# A nanobody against SecB, one change at a time

The target is the preprotein translocase subunit SecB from Thermotogae, possibly one domain of it. The binding site combines an acidic stretch of strand and loop near the N-terminus, a helix face and a later loop.

Target sequence: MSVSLDLDDPELEYRRADNGCLLGLLSLSVKVRGRSGRKIALKLDATIKGRFEAPENMEDKTFEDFCMISGTATLIPLLRATIISFTSQAGMNPPIRIPLINVPQSLSKTTLSEKREKNRE

Starting nanobody: QVQLVESGGGLVQAGGSLRLSCAASGYTLIYAPMGWYRQAPGKERELVAGIKWVSRSTYYADSVKGRFTISRDNAKNTVYLQMNSLKPEDTAVYYCAAESKSRGGTTYWGQGTQVTVSS

The predicted pose of the binder on its target:
């Protein structure tokens, strides 16, 4: 059986509530397909959602970064565990898992250190 | 506020190679899936290649599989298209695109860069 796994990029919806606080909903989805010959032997679609809140004094851009970076880093292991659990219970050995993924971090801190060593920025 | 700037196009002979670059500026674009489209004269714009932000999974049009490679440097907010074994049929304006699904979803387009492949 051949297996494909397709992890979508996260989707964020957020708003500022009447009291000024930021409210965000981050969604992360994965599709797993297993094929045996021409037949689909496994079809798994999963979505995990996380709610995020921040006080009124946080800027919109900072909140968006927090949700997209830290929020995605939080949701990936949870979704991975769900896929492992389901495919293990379905009798797959080894179970299917979302691979280790490094969610991109801020560039400026690391890049500034490296640039100062070699040239300027 | 949001910009995509393509570079690297030009004239090349069949069998040659080019590398296109797309530099993204604007906060929302660093979290978006990005890709390349092309449009030949008199034809509709078509997807060439795409790459996701988190997983870095890639996808290609059948006509370019094995010849083109998309890559992404998230540290530089830049997407590349390495085009090898170019054919006259690859002649087109190549557009960088970013598809943000945050805040209601929007596709952002660059201005395009001309690629011309001569016989």
């Amino acid at each position: 059986m051949s297996v494909s796994l397709d992890l979508d990029d996260p989707e964020l919806e957020y708003r500022r509530a009447d009291n000024g606080c930021l409210l965000g909903l981050l969604s992360l989805s994965v599709k797993v397909r297993g094929r045996s010959g021409r037949k689909i032997a496994l079809k798994l679609d999963a979505t995990i959602k996380g709610r995020f809140e921040a006080p009124e004094n946080m800027e919109d851009k900072t909140f968006e970064d927090f949700c997209m970076i830290s929020g995605t880093a939080t949701l990936i292991p949870l979704l991975r565990a769900t896929i492992i659990s389901f495919t293990s219970q379905a009798g797959m050995n080894p179970p299917i898992r979302i691979p280790l993924i490094n969610v991109p971090q801020s560039l400026s801190k690391t890049t500034l250190s490296e640039k100062r060593e070699k040239n300027r920025e | 506020q949001v910009q995509l700037v393509e570079s690297g196009g030009g004239l090349v002979q069949a069998g040659g190679s080019l590398r296109l670059s797309c530099a993204a500026s604007g906060y929302t674009l660093i979290y978006a899936p990005m890709g390349w489209y092309r449009q030949a004269p008199g034809k509709e714009r078509e997807l060439v290649a795409g790459i996701k932000w988190v997983s870095r999974s890639t996808y290609y049009a059948d006509s370019v599989k094995g010849r083109f490679t998309i890559s992404r440097d998230n540290a530089k907010n830049t997407v590349y298209l390495q085009m090898n074994s170019l054919k006259p049929e690859d002649t087109a304006v190549y557009y960088c695109a970013a598809e943000s699904k945050s805040r209601g979803g929007t596709t952002y387009w660059g201005q395009g860069t001309q690629v011309t492949v001569s016989s």

Numbering runs sequentially along each chain, not by an antibody scheme. All structures and binding outcomes here are computed, not measured. Each mutant is made from, and compared with, the best design so far, called the incumbent.

## 1. A32P

The binder's Ala32, in CDR1, only grazes target Asp9. Does A32P reduce predicted affinity?

Yes, affinity seems to fall sharply, and no reliable pose emerges. Proline restricts the backbone and lacks an amide hydrogen, so it may distort the loop.

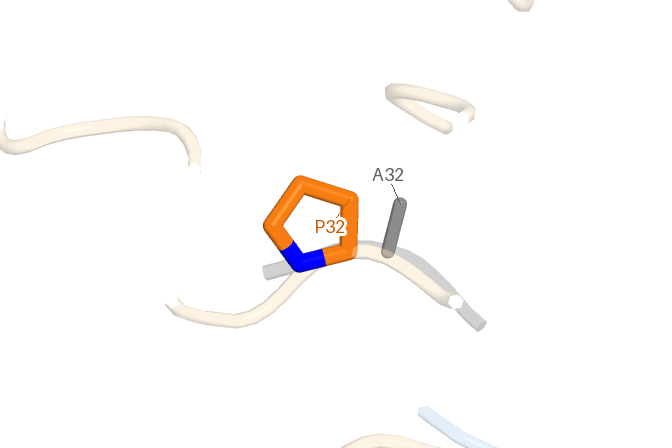
A32P, with no target residue close enough to draw; close-ups show the old side chain gray, the new one orange and target residues blue. Dashes in these pictures mark polar contacts in a single prediction; only those that persist from model to model count as bonds in the text.

## 2. R103N

Arg103, in CDR3, makes slight contact with target Tyr14. Does R103N bring stronger predicted binding than the incumbent's?

Yes, stronger binding is predicted, and this mutant becomes the incumbent. Asn103 pairs backbone to backbone with target Leu12, hydrogen-bonds to the backbone of Tyr14 and packs against that residue. A short, neutral side chain probably lets CDR3 settle along the target's strand.

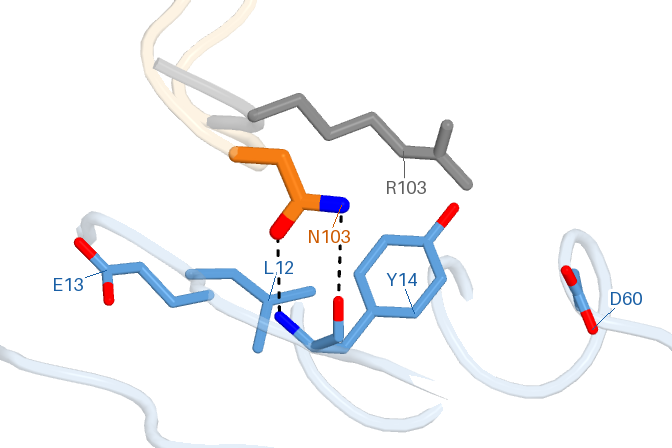
R103N beside target Leu12, Glu13, Tyr14 and Asp60.

## 3. S55K

Ser55, in CDR2, brushes target Leu7 and Asp9. Is the S55K mutant expected to outperform the incumbent?

No, it is predicted to underperform badly, with no dependable pose. Lysine might seem suited to an acidic surface, but its length may crowd this spot.

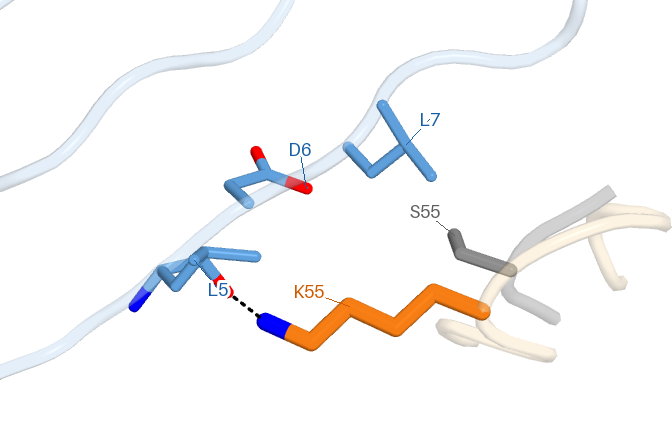
S55K beside target Leu5, Asp6 and Leu7.

## 4. V54N

Val54, in CDR2, packs against target Pro10 and hydrogen-bonds through its backbone to Asp9. Does V54N cost any predicted binding?

Yes, much of the modelled binding is lost, and the placement becomes uncertain. A polar amide is probably a poor substitute for valine's methyl groups against the proline ring.

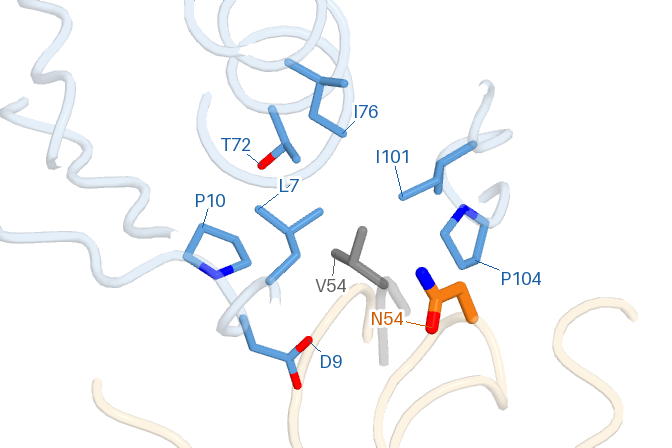
V54N overlaid on the earlier pose, near target Asp9, Pro10 and Thr72.

## 5. I30D

Ile30, in CDR1, rests against target Ser106 and Leu107. Does I30D damage the modelled interface?

Yes, binding likely suffers greatly, and no convincing complex forms. Aspartate presumably gives up hydrophobic contact while bringing negative charge toward an already acidic site.

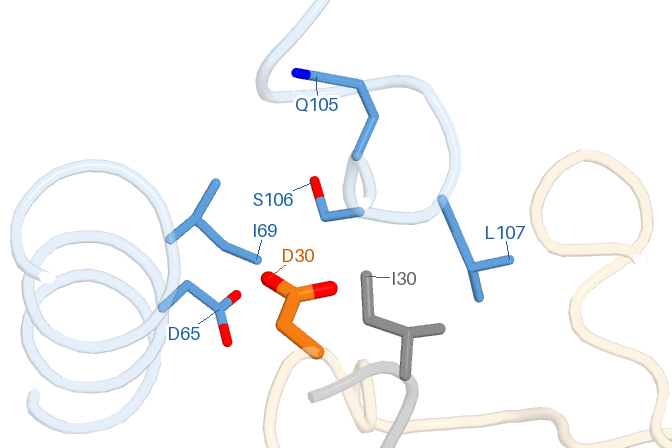
I30D overlaid on the earlier pose, near target Asp65, Ser106 and Leu107.

## 6. V54A

The incumbent still has Val54 against target Pro10, with its backbone bonded to Asp9. Is V54A predicted to enhance affinity, reduce it or leave it alone?

It is predicted to reduce affinity greatly, leaving no trustworthy pose. Alanine is nonpolar but smaller, which suggests that this position needs bulk as well as hydrophobicity.

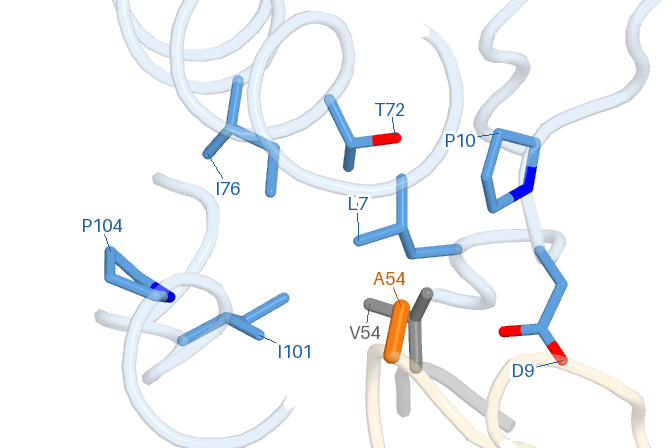
V54A near target Asp9, Pro10, Thr72 and Ile76.

## 7. Y31N

Tyr31, in CDR1, lies against target Glu64, Asp65, Met68 and Ile69 and hydrogen-bonds to Asp65. Does Y31N lower the computed affinity?

Yes, affinity seems to drop steeply, and the binder has no clear placement. Asparagine can form hydrogen bonds but probably cannot match the ring's reach across the helix.

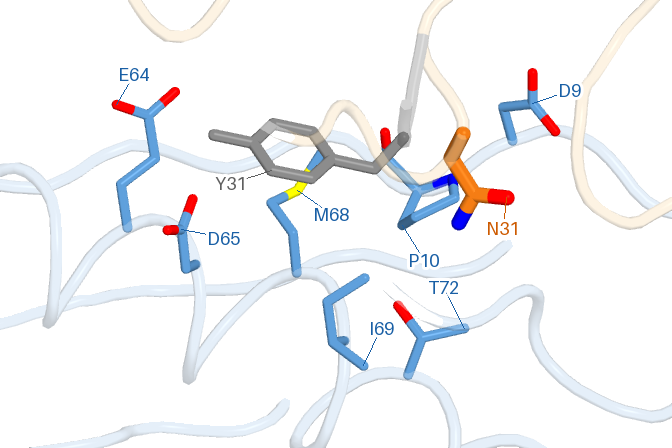
Y31N overlaid on the earlier pose, near target Glu64, Asp65, Met68 and Ile69.

## 8. W53D

Trp53, in CDR2, packs against target Pro10, Met68, Ile69, Val103 and Pro104, and its backbone hydrogen-bonds to Asp9. Does W53D strengthen predicted binding?

No, predicted binding weakens severely, without a credible pose. The indole spans hydrophobic residues from three target segments, where a small, charged group likely leaves a gap and is costly to bury.

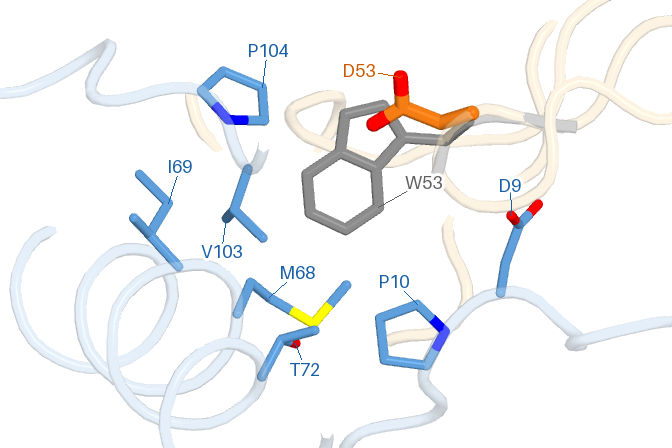
W53D among target Pro10, Met68, Ile69, Val103 and Pro104.

## 9. K101V

Lys101, in CDR3, packs along target Glu11 and pairs backbone to backbone with Leu12. Should the K101V mutant be expected to beat the incumbent?

No, it is predicted to fall far short, and its pose is unresolved. Short, branched valine probably cannot lie along the glutamate, and it removes a positive charge from acidic surroundings.

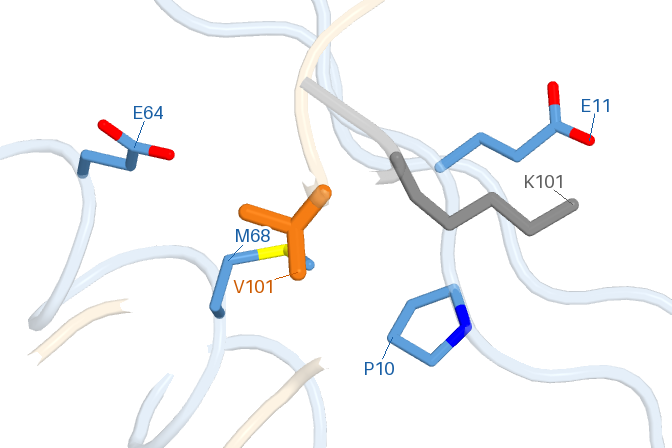
K101V overlaid on the earlier pose, near target Pro10 and Glu11.

## 10. V54G

Val54 contacts target Pro10 through packing and Asp9 through its backbone. Does V54G carry a predicted cost in binding?

Yes, the predicted loss is large. Gly54 keeps the bond to Asp9 but loses Pro10, and the pose shifts. The binder's Tyr27 and Ile30 now touch target Ile69, and its Thr28 hydrogen-bonds to Lys61. However, its Tyr31 loses target Asp65, and its Trp53 loses Val103. Together with the asparagine and alanine results, this suggests that valine's nonpolar bulk holds the binder in register.

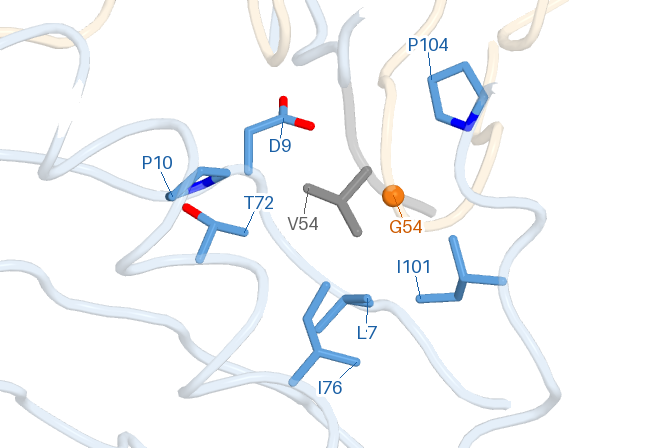
V54G near target Asp9, Pro10, Thr72 and Ile76.

## 11. N103D

The binder's Asn103 hydrogen-bonds to the backbones of target Leu12 and Tyr14 and packs against Tyr14. Does N103D harm the modelled interface?

Yes, binding likely suffers heavily. Asp103 loses those contacts and sits near the like charge of target Glu64. The binder's Lys101 gains a salt bridge to Glu11 but loses its backbone bond to Leu12. Since the two side chains have similar shapes, repulsion and the missing amide donor are the likely causes.

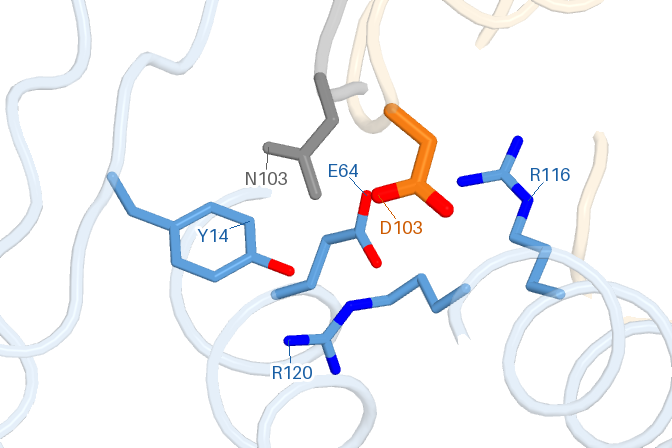
N103D near target Tyr14, Glu64, Arg116 and Arg120, with the old binder overlaid on the new pose.

## 12. S102I

Ser102, in CDR3, hydrogen-bonds to target Glu64. Is S102I expected to be affinity-enhancing, affinity-reducing or neutral?

It is predicted to enhance affinity, and the mutant becomes the incumbent. Ile102 packs against target Leu12, Tyr14, Glu64 and Met68. Filling this largely hydrophobic space between strand and helix apparently outweighs the lost hydrogen bond.

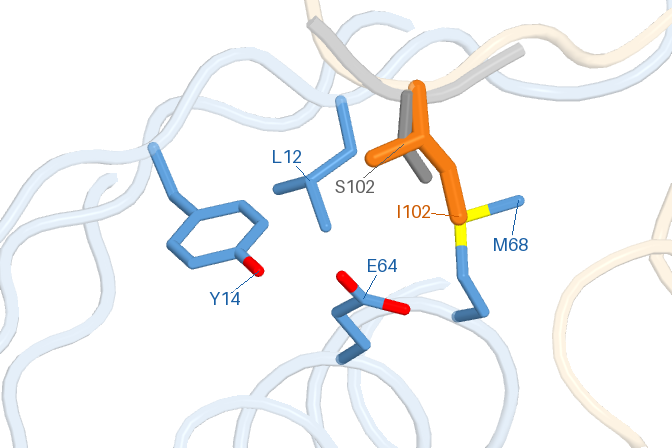
S102I among target Leu12, Tyr14, Glu64 and Met68.

## 13. K52E

Lys52, in CDR2, forms salt bridges with target Asp6 and Asp8 and hydrogen-bonds to the backbone of Leu7. Does K52E reduce predicted affinity?

Yes, affinity seems to decrease drastically, and no reliable pose remains. Reversing the charge presumably turns attraction to both aspartates into repulsion.

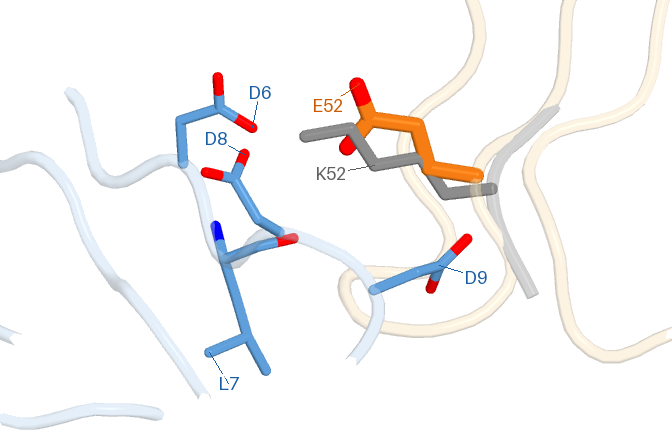
K52E overlaid on the earlier pose, near target Asp6, Leu7, Asp8 and Asp9.

## 14. Y27G

Tyr27, in CDR1, leans on target Lys61. Does Y27G give stronger predicted binding than the incumbent's?

No, predicted binding is about the same, and the incumbent stays. Gly27 makes no persistent contact with the target, so the ring's peripheral contact appears to contribute little.

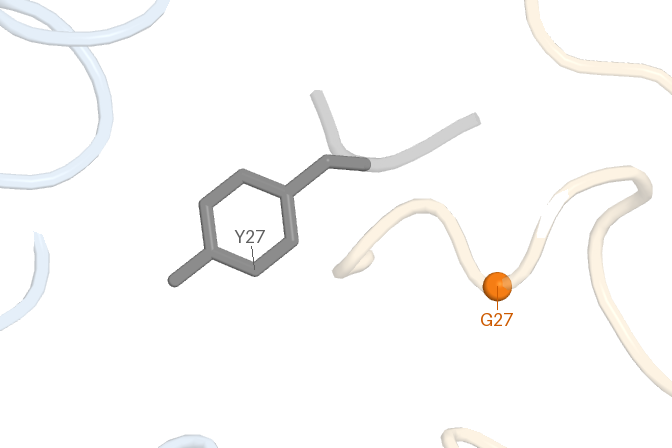
Y27G, with the old binder overlaid on the new pose and no target residue close enough to draw.

## 15. K101Y

Lys101 still runs along target Glu11, with its backbone bonded to Leu12. Is the K101Y mutant predicted to outperform the incumbent?

No, it is predicted to do far worse, with no convincing placement. Tyrosine is large and valine small, but both are uncharged and less flexible than lysine. The position probably favors a pliable, positive side chain.

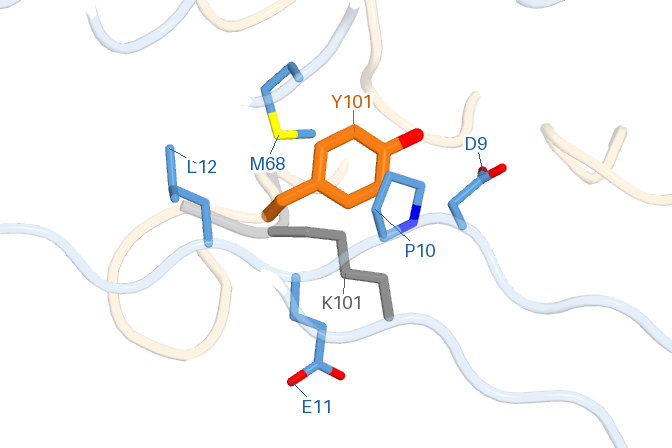
K101Y overlaid on the earlier pose, near target Pro10, Glu11 and Leu12.

## 16. G105R

Gly105, in CDR3, has no lasting contact with the target. Does G105R cost anything in predicted binding?

No, it gains predicted binding, and the mutant becomes the incumbent. Arg105 forms a salt bridge with target Glu11, and the binder's Lys101 adds packing against Pro10. Arginine's reach likely lets a previously idle position engage the acidic strand.

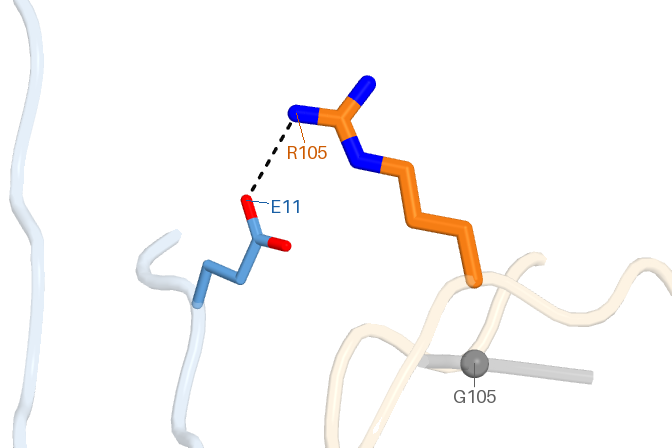
G105R beside target Glu11.

## 17. K101R

Lys101 now packs against target Pro10 and Glu11 and keeps its backbone bond to Leu12. Does K101R damage the modelled interface?

No, binding likely holds at about the same level, and the incumbent stays. Arg101 keeps the Glu11 and Leu12 contacts and hydrogen-bonds to the backbone of Asp9. Both it and the binder's Arg105 form salt bridges with target Asp8. Meanwhile, the binder's Lys52 loses its bridge to Asp8, its framework Asn74 loses Pro104, and its Ile102 loses Met68. Gains and losses appear to cancel, and the long, positive side chain is preserved.

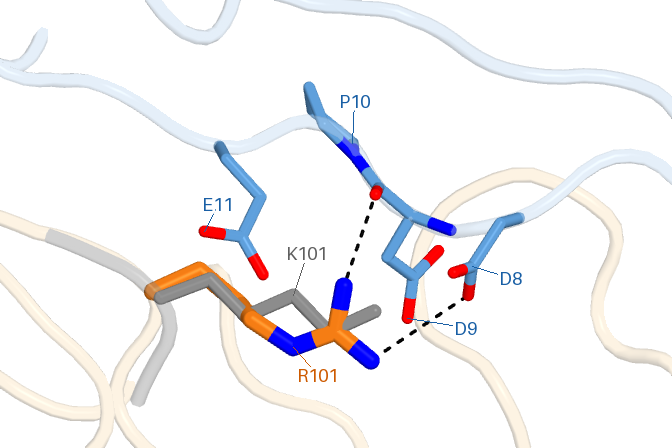
K101R beside target Asp8, Asp9, Pro10 and Glu11.

## 18. A32G

Ala32 lightly touches target Asp9. Is A32G predicted to raise affinity, lower it or be neutral?

It is predicted to be roughly neutral, so the incumbent stays. Gly32 still grazes Asp9, although the binder's Tyr27 loses target Lys61, and its Val54 and Lys101 lose their packing on Pro10. These contacts do not explain why the outcome holds steady. The methyl group seems dispensable, consistent with proline's problem being backbone geometry.

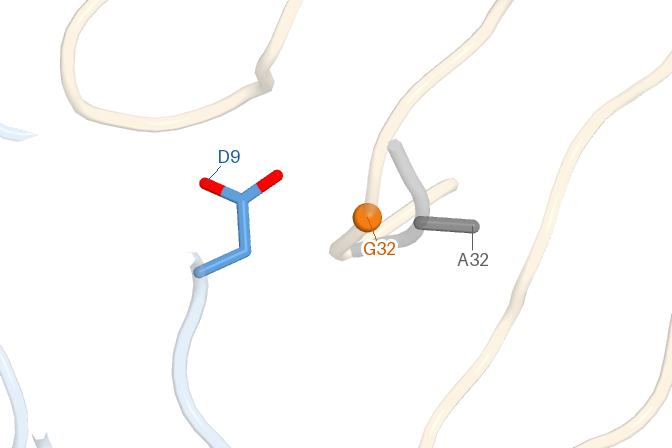
A32G beside target Asp9.

## The resulting design

The best design overall carries S102I/R103N/G105R, all in CDR3. It is predicted to bind far better than the starting nanobody, with a confidently modelled interface.

Final sequence: QVQLVESGGGLVQAGGSLRLSCAASGYTLIYAPMGWYRQAPGKERELVAGIKWVSRSTYYADSVKGRFTISRDNAKNTVYLQMNSLKPEDTAVYYCAAESKINGRTTYWGQGTQVTVSS

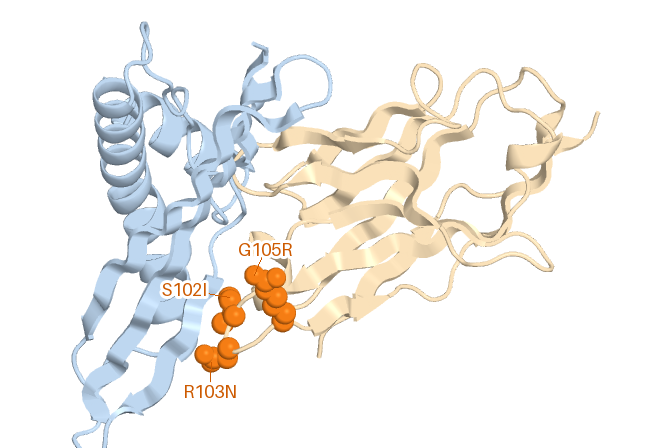
The final complex, with the target pale blue, the binder pale orange and the side chains that differ from the start as orange spheres.

## What this target wants from a binder

The predictions favor positive charge facing the target's acidic N-terminal stretch. The binder's Lys52 pairs with Asp6 and Asp8, its Arg105 pairs with Glu11, and position 101 accepts lysine or arginine.

They also favor well-fitted packing. The binder's Tyr31 covers the helix, Trp53 spans target Pro10, Met68, Val103 and Pro104, Val54 sits on Pro10, and Ile102 fills the space between strand and helix. At binder position 103, neutral asparagine suits hydrogen bonding to the strand's backbone. Positions 27 and 32 each tolerate glycine.

The predictions disfavor acidic residues at binder positions 30, 52, 53 and 103, asparagine at 31, smaller or polar residues at 54, valine or tyrosine at 101, and proline at 32. Even positive charge needs the right location, as lysine at 55 is strongly disfavored.